Side-chain replacements in a minibinder for a DUF192 protein

The starting design is a 67-residue minibinder that sets its strands, a loop and a helix against a DUF192 domain-containing protein from Sphingomonadales. Every structure here is computed, and every gain, loss or tie is a calculated estimate rather than a measurement.

Target: MKMRRLLPLLAAGLALACSPGSQAGTTSAAQGQQGETPAAPARHPVSDLEVIDLSVMTGEARRTFKVEVAATQPDQARGLMFRTELGADEGMLFPSHEPMVRSFWMKNTPLSLDIIFIGPDRRIINIAANTVPYSLDSVVSDGPAIAVLELKGGRAAELGIAPGDKAEW

Starting binder: QEEGYEYQILRHKKTGDLIMHRYDPKSPNYEDAKVFKRKPGEKEYIELSDEEYKEFAKAYEDYEMIQ

Modelled complex:
Amino acid sequence: MKMRRLLPLLAAGLALACSPGSQAGTTSAAQGQQGETPAAPARHPVSDLEVIDLSVMTGEARRTFKVEVAATQPDQARGLMFRTELGADEGMLFPSHEPMVRSFWMKNTPLSLDIIFIGPDRRIINIAANTVPYSLDSVVSDGPAIAVLELKGGRAAELGIAPGDKAEW
Amino acid sequence: QEEGYEYQILRHKKTGDLIMHRYDPKSPNYEDAKVFKRKPGEKEYIELSDEEYKEFAKAYEDYEMIQ
């Protein structure tokens, strides 16, 4: 039995889909199988964390990632520790309940990461790019952050993701 | 071999020295994870000191993941 996320309440606010016929013709399984309930939220096979979409706007381009959400303190403390694989369009999101300066490290982490700090306006504050695997050196946000995004090391530069860019999730 | 642990093994590309990262995938406490070393020809893995961990971290590019 799965607990419903707050997002289902927001999806129910899409009353435009209240007509069964309005869902006809979409590319989803719901279109080919009218009346079918939406699939359960995606969960990561390694961590069992919820996976959501997160987009970063780089100029007019939208860069979308599938991110694991580390919502609880134990999940955030573990982060991507022990992980040996992270796809170019994958990542992990570390939300804060309130804006605060965040401090991150690479303890027990064999992957190089880009650690991206996101401020209260959902714009990137600063990026610690190409972090050194296993390093115990802290990287710190340049101001209060509401979330931290970790991507594969070097990915931010590849896509032109920079401080001031807007993130959406 | 301890039950419930997973292991990642790295090998130094030039010396053959081994690093073993042992962790419990179900533990909520990441501090239960440990890192060990073993030289070629030795029987036992010995836990890294804090200084040896820092040395390994600085030299990480000299190692390759083999398990």

The binder's Q8, H21, Y23 and A33 gather around target F82, and H21 also hydrogen-bonds to target N108 and Y134. Binder loop residues D24, S27 and Y30 meet the target's A77, R78, M81 and K107. Along the binder's helix, Y53, F56, A57 and Y60 lie against target Y134, while K54 reaches target L136.

Each variant is made from the best design so far, called the template, and compared with it. Replacements always refer to the binder.

1. A57, in the binder's helix, rests against target Y134. Which better describes the A57L variant: a stronger predicted binder than the template, or a weaker one? A much weaker one. No reliable placement on the target emerges. Leucine is nonpolar like alanine, so the likely trouble is bulk in a space that fits little more than a methyl group.

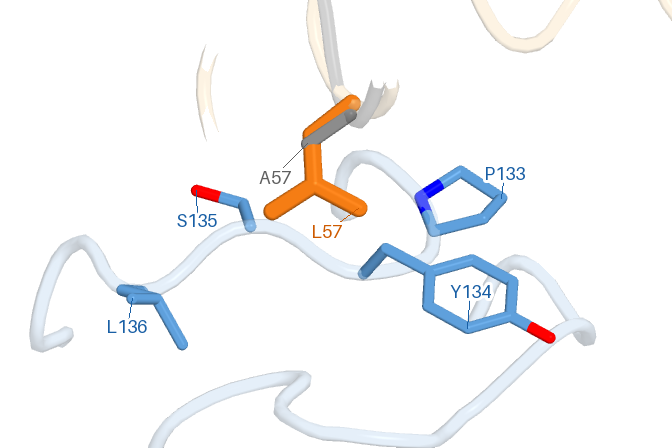
A57L near target P133, Y134 and L136, with the old side chain gray, the new one orange and target residues blue. In every panel, a dashed line is a polar contact in that particular model; the text follows the consensus of the predictions, so the two can differ.

2. G4 lies in a binder loop and makes no lasting contact with the target. Assume G4D were introduced. Is binding predicted to drop? No, it is predicted to stay about level. The binder shifts, but aspartate finds no steady partner either, which probably explains why the added charge matters so little. The template is unchanged.

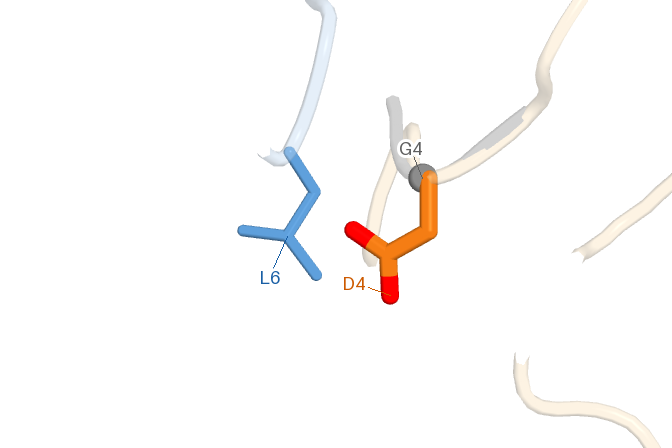
G4D, shown with target L6.

3. K54, in the binder's helix, leans on target L136. Is any binding penalty expected from K54A? Essentially none, and no bonus either. Alanine loses touch with the target, the binder moves, and binder Y53 gives up a hydrogen bond to target N108. Both lost interactions appear dispensable here, but the replacement is not kept.

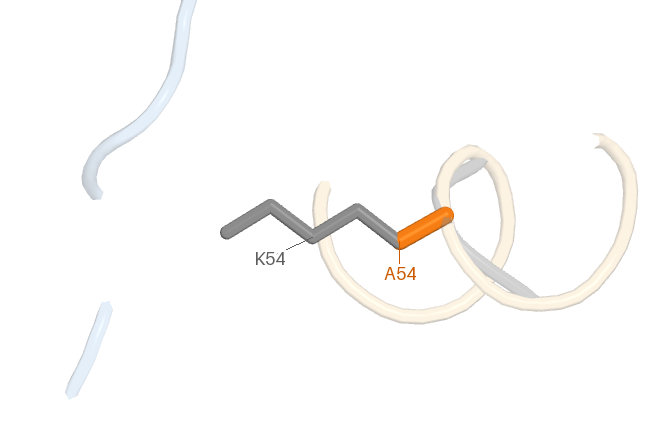
K54A, with no target residue near enough to be drawn.

4. Binder A57 has its methyl group against the ring of target Y134. Does A57K confer improved recognition of the target in the model? No, predicted recognition worsens, and the position of the binder becomes uncertain. Lysine is flexible, but its length and charge are probably hard to accommodate in a close, nonpolar contact.

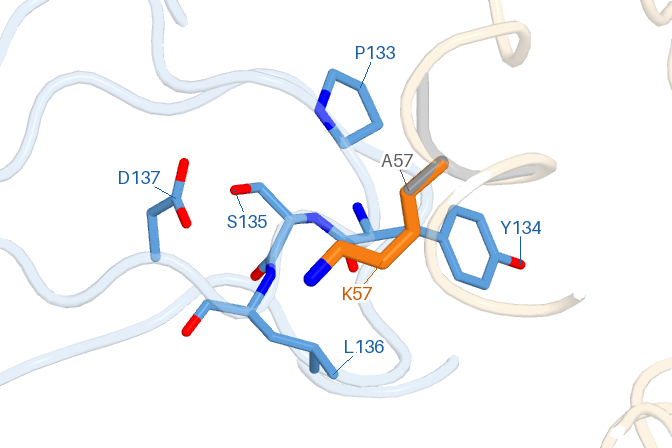
A57K beside the target stretch from P133 to D137.

5. A33, in a binder loop, touches target F82. Does the A33R variant gain or lose predicted affinity compared with the template? It loses a great deal, and no convincing complex forms. Several binder side chains already surround F82, so a long, charged arginine plausibly crowds them.

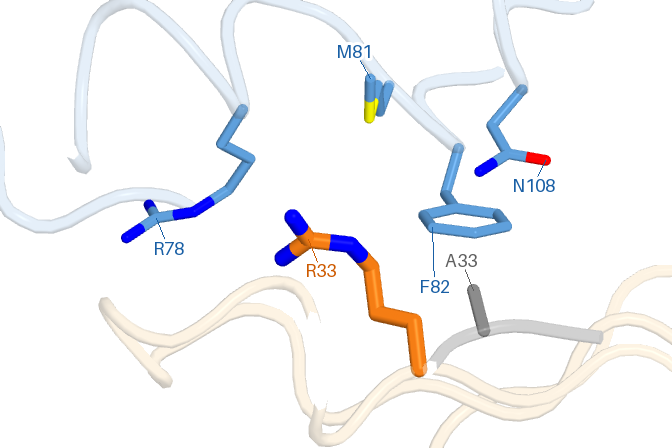
A33R among target R78, M81, F82 and N108.

6. Binder loop residues D24 and S27 hydrogen-bond to target R78 through their backbones. Y60, in the helix, contacts target P110, P133 and Y134 and hydrogen-bonds to the P110 backbone. Claim: the D24H/S27L/Y60D variant and the template are predicted to bind about equally. True or false? False; the variant is predicted to bind worse, with no dependable docking arrangement. Aspartate is a poor substitute for a ring among prolines, and the loop may also change shape, but the effects cannot be separated.

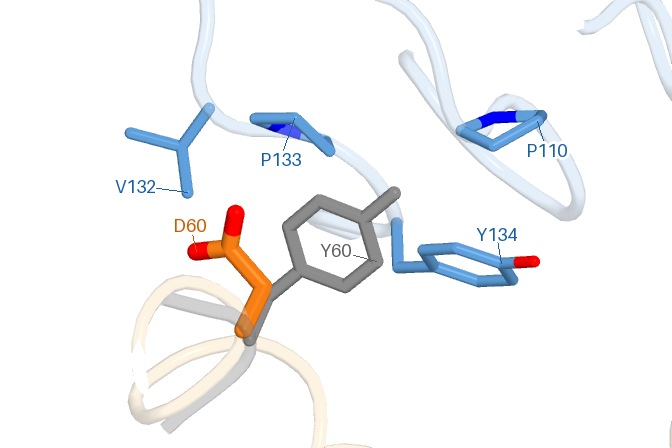
Y60D near target P110, V132, P133 and Y134.

7. Y30, in a binder loop, lies against target A77, M81 and K107. Is the Y30W variant expected to be a stronger binder than the template, or a weaker one? A weaker one. The model cannot place it with confidence. Aromatic character alone seems insufficient, as tryptophan's broader ring system may not fit where tyrosine does.

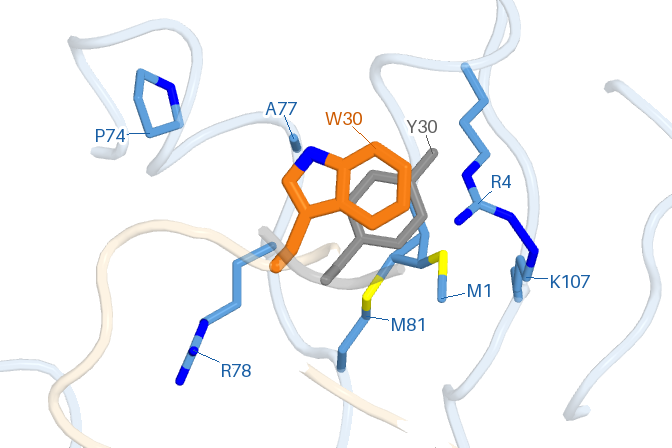
Y30W with target residues including A77, R78, M81 and K107.

8. Binder Y60 covers target P110, P133 and Y134 and bonds to the P110 backbone. Assume Y60L were introduced by itself. Is binding predicted to drop? Yes, it is, and no clear binding mode remains. Flat rings stack well on proline, and leucine probably cannot reproduce that fit, nor can its side chain form a hydrogen bond.

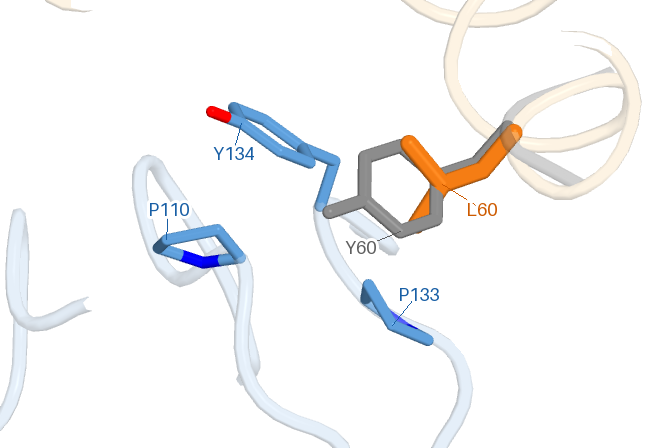
Y60L beside target P110, P133 and Y134.

9. Y53, in the binder's helix, hydrogen-bonds to the side chain and backbone of target N108 and touches Y134 and L136. Is there any predicted binding penalty from Y53H? None; it brings a large bonus. The binder resettles, and histidine hydrogen-bonds to the backbone of target Y134 in place of the bonds to N108. The smaller ring may allow better seating, though the contacts alone do not explain so large a gain. Y53H becomes the template.

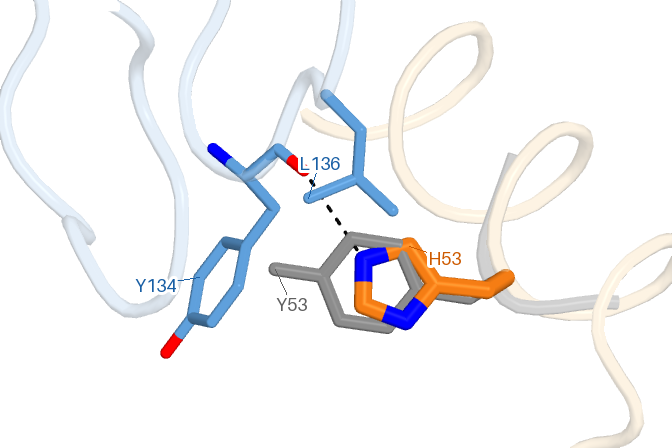
Y53H with target Y134 and L136.

10. With H53 in place, binder A57 still abuts target Y134. Does A57L improve predicted recognition in this setting? No, recognition is computed to worsen sharply, again without a trustworthy pose. The repositioned binder apparently has no more room for leucine than before.

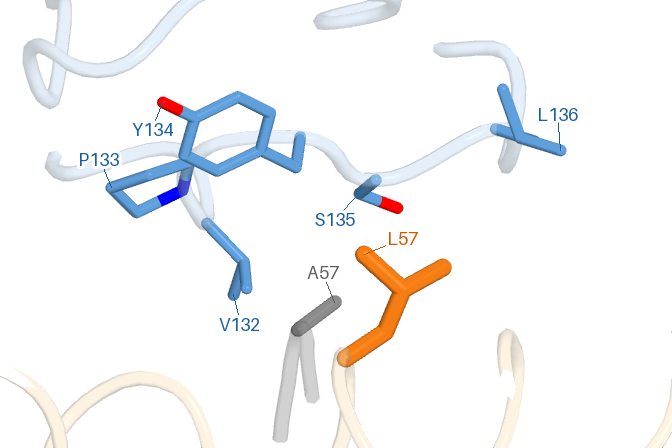
A57L alongside the target stretch from V132 to L136.

11. F56, in the binder's helix, presses against target Y134. Is the F56L variant predicted to gain or lose affinity? It is predicted to lose heavily, and its place on the target is unresolved. Leucine preserves the greasy character, so the loss suggests that the breadth and flatness of the phenyl ring matter.

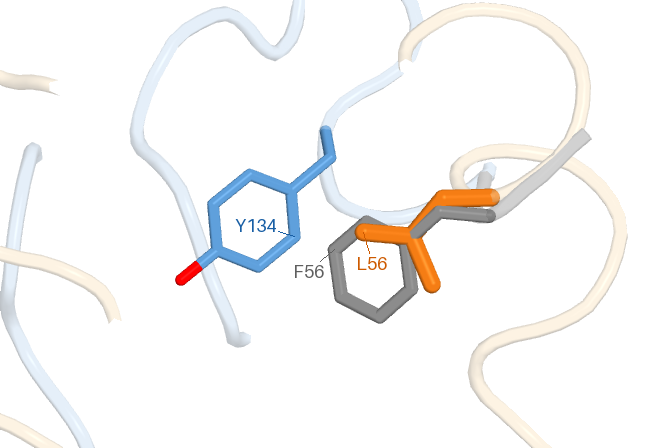
F56L next to target Y134.

12. Binder V35, on a strand, grazes target Y134, A57 sits against the same residue, and M65, on the last strand, contacts target T84. Claim: V35A/A57Y/M65A leaves predicted binding about equal to the template's. True or false? False; it is predicted to be far worse, and no credible complex appears. A bulky tyrosine at 57 is a natural suspect, given the earlier results there, but trimming V35 and M65 could also contribute.

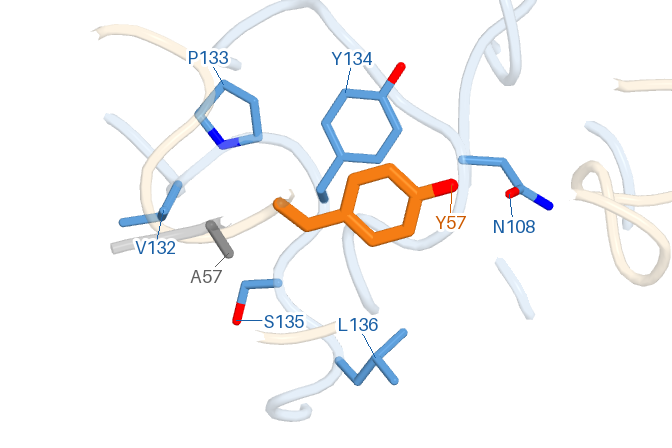
A57Y near target N108, P133, Y134 and L136.

13. H21, on a binder strand, touches target F82, N108 and Y134 and hydrogen-bonds to the last two. Does the model make the H21F variant a stronger binder than the template, or a weaker one? A stronger one. Phenylalanine forgoes the hydrogen bonds and nestles against F82 and Y134, suggesting that a nonpolar ring suits the space between these aromatics. As the binder shifts, its L10 reaches Y134, and its Y30 leaves A77 to touch F82 and hydrogen-bond to R78. Binder Y60 loses its hold on target P110. H21F joins the template.

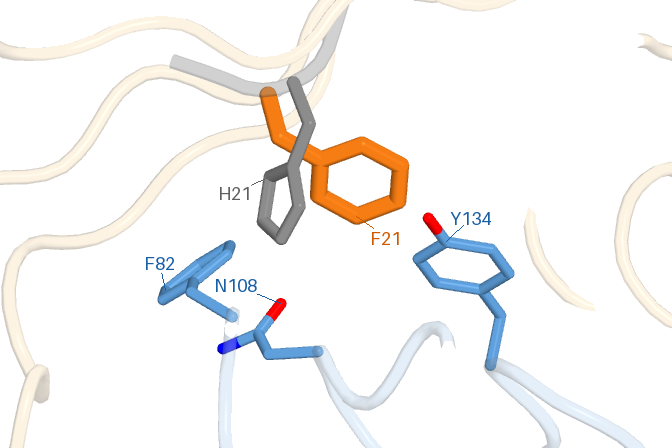
H21F with target F82, N108 and Y134.

14. In the binder's helix, D50 has no steady target partner, H53 bonds to the backbone of target Y134 and touches L136, and Y60 rests on P133 and Y134. Assume D50E/H53Y/Y60H were introduced. Is binding predicted to drop? No, it is predicted to rise. E50 brushes L136, the restored Y53 regains its hydrogen bonds to N108 while contacting Y134 and L136, and H60 keeps a ring against P133 and Y134. Binder F21 now touches N108 and K54 meets L136, while L10 leaves Y134. Tyrosine at 53 may be more useful once residue 21 no longer bonds to N108, but no single replacement can be credited. All three enter the template.

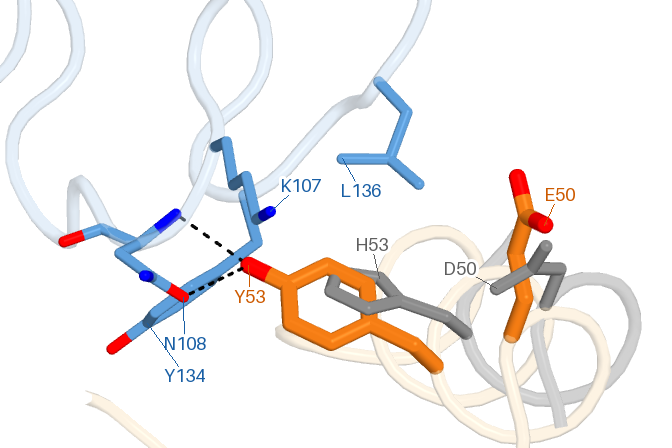
H53Y and D50E near target K107, N108, Y134 and L136.

15. On the binder's strands, Y23 contacts target F82 and V35 just reaches N108, while F56 in the helix meets Y134. Is any binding penalty computed for Y23A/V35L/F56I? Yes, a severe one, and the binder has no well-defined position. Losing rings against both F82 and Y134 is a plausible cause, in keeping with F56L, though each replacement's share is unknown.

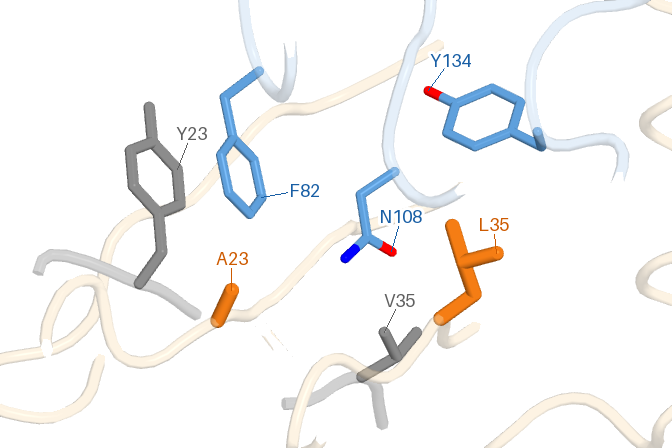
Y23A and V35L with target F82, N108 and Y134.

16. Binder A57 remains against target Y134. Does A57S confer better predicted recognition? No, predicted recognition declines. Serine still touches Y134, but the binder shifts, bringing its L10 onto Y134 and taking its N29 off target P74. Serine is only a little larger than alanine, so its polar hydroxyl or its weaker preference for helices may be the cost.

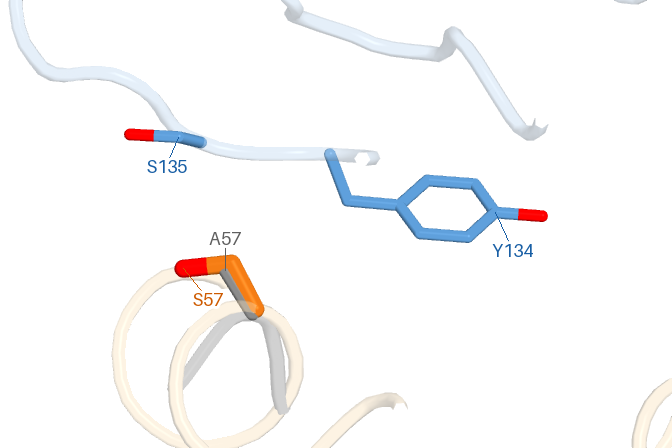
A57S beside target Y134 and S135.

17. Binder F21 contacts target F82, N108 and Y134, E50 skims L136, and A57 adjoins Y134. Does the F21I/E50L/A57L variant gain or lose affinity in the prediction? It loses by a wide margin, with no reliable bound arrangement. A57L was very damaging alone in earlier templates and could account for this, so little can be concluded about the other two replacements.

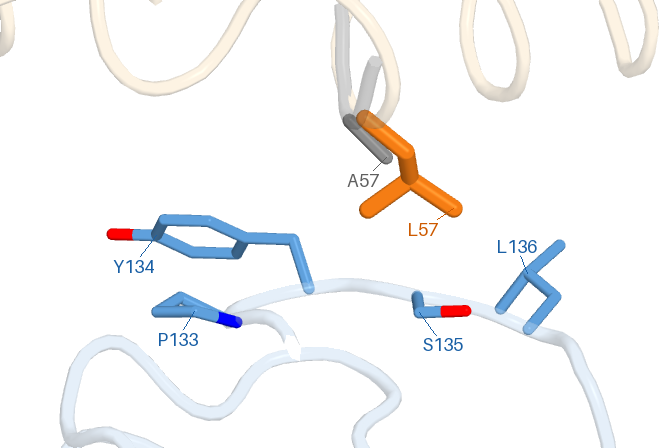
A57L near target P133, Y134, S135 and L136.

The best design overall is variant 14, which carries H21F/D50E/Y60H relative to the start, with tyrosine back at 53. It is predicted to bind far better than the starting design, through a confidently modelled interface.

Final binder: QEEGYEYQILRHKKTGDLIMFRYDPKSPNYEDAKVFKRKPGEKEYIELSEEEYKEFAKAHEDYEMIQ

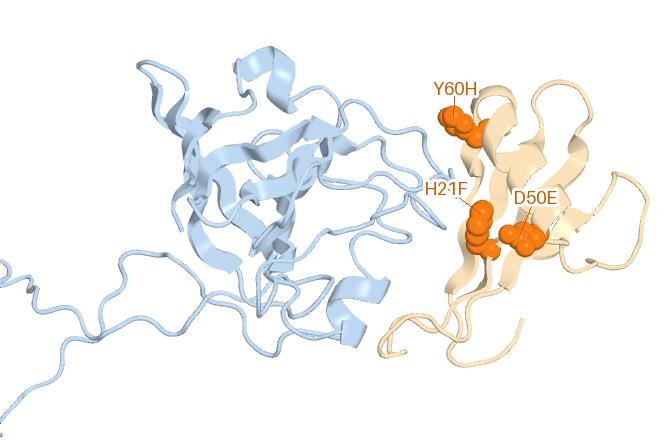
The final complex, with the target pale blue, the binder pale orange and side chains that differ from the start as orange spheres.

The predictions favor a binder that closely surrounds the target's F82 and Y134. Binder position 21 touches both and does better with phenylalanine than histidine. Around F82, the favored design keeps Y23, Y30, a small A33, and Q8 with its hydrogen bond to the target backbone. Around Y134, the predictions favor phenylalanine at 56, alanine at 57 and a ring at 60, tyrosine or histidine, that also covers target P133. Position 53 takes a hydrogen-bonding ring whose best identity may depend on its neighbors: histidine is favored alongside H21, while tyrosine bonds to target N108 in the final design. Binder N29 and M65 extend the interface to target P74, T84 and P110, and positions 4 and 54 tolerate the replacements tried.

The predictions disfavor anything larger or more polar than alanine at 57, arginine at 33, tryptophan at 30, and leucine in place of the rings at 56 and 60.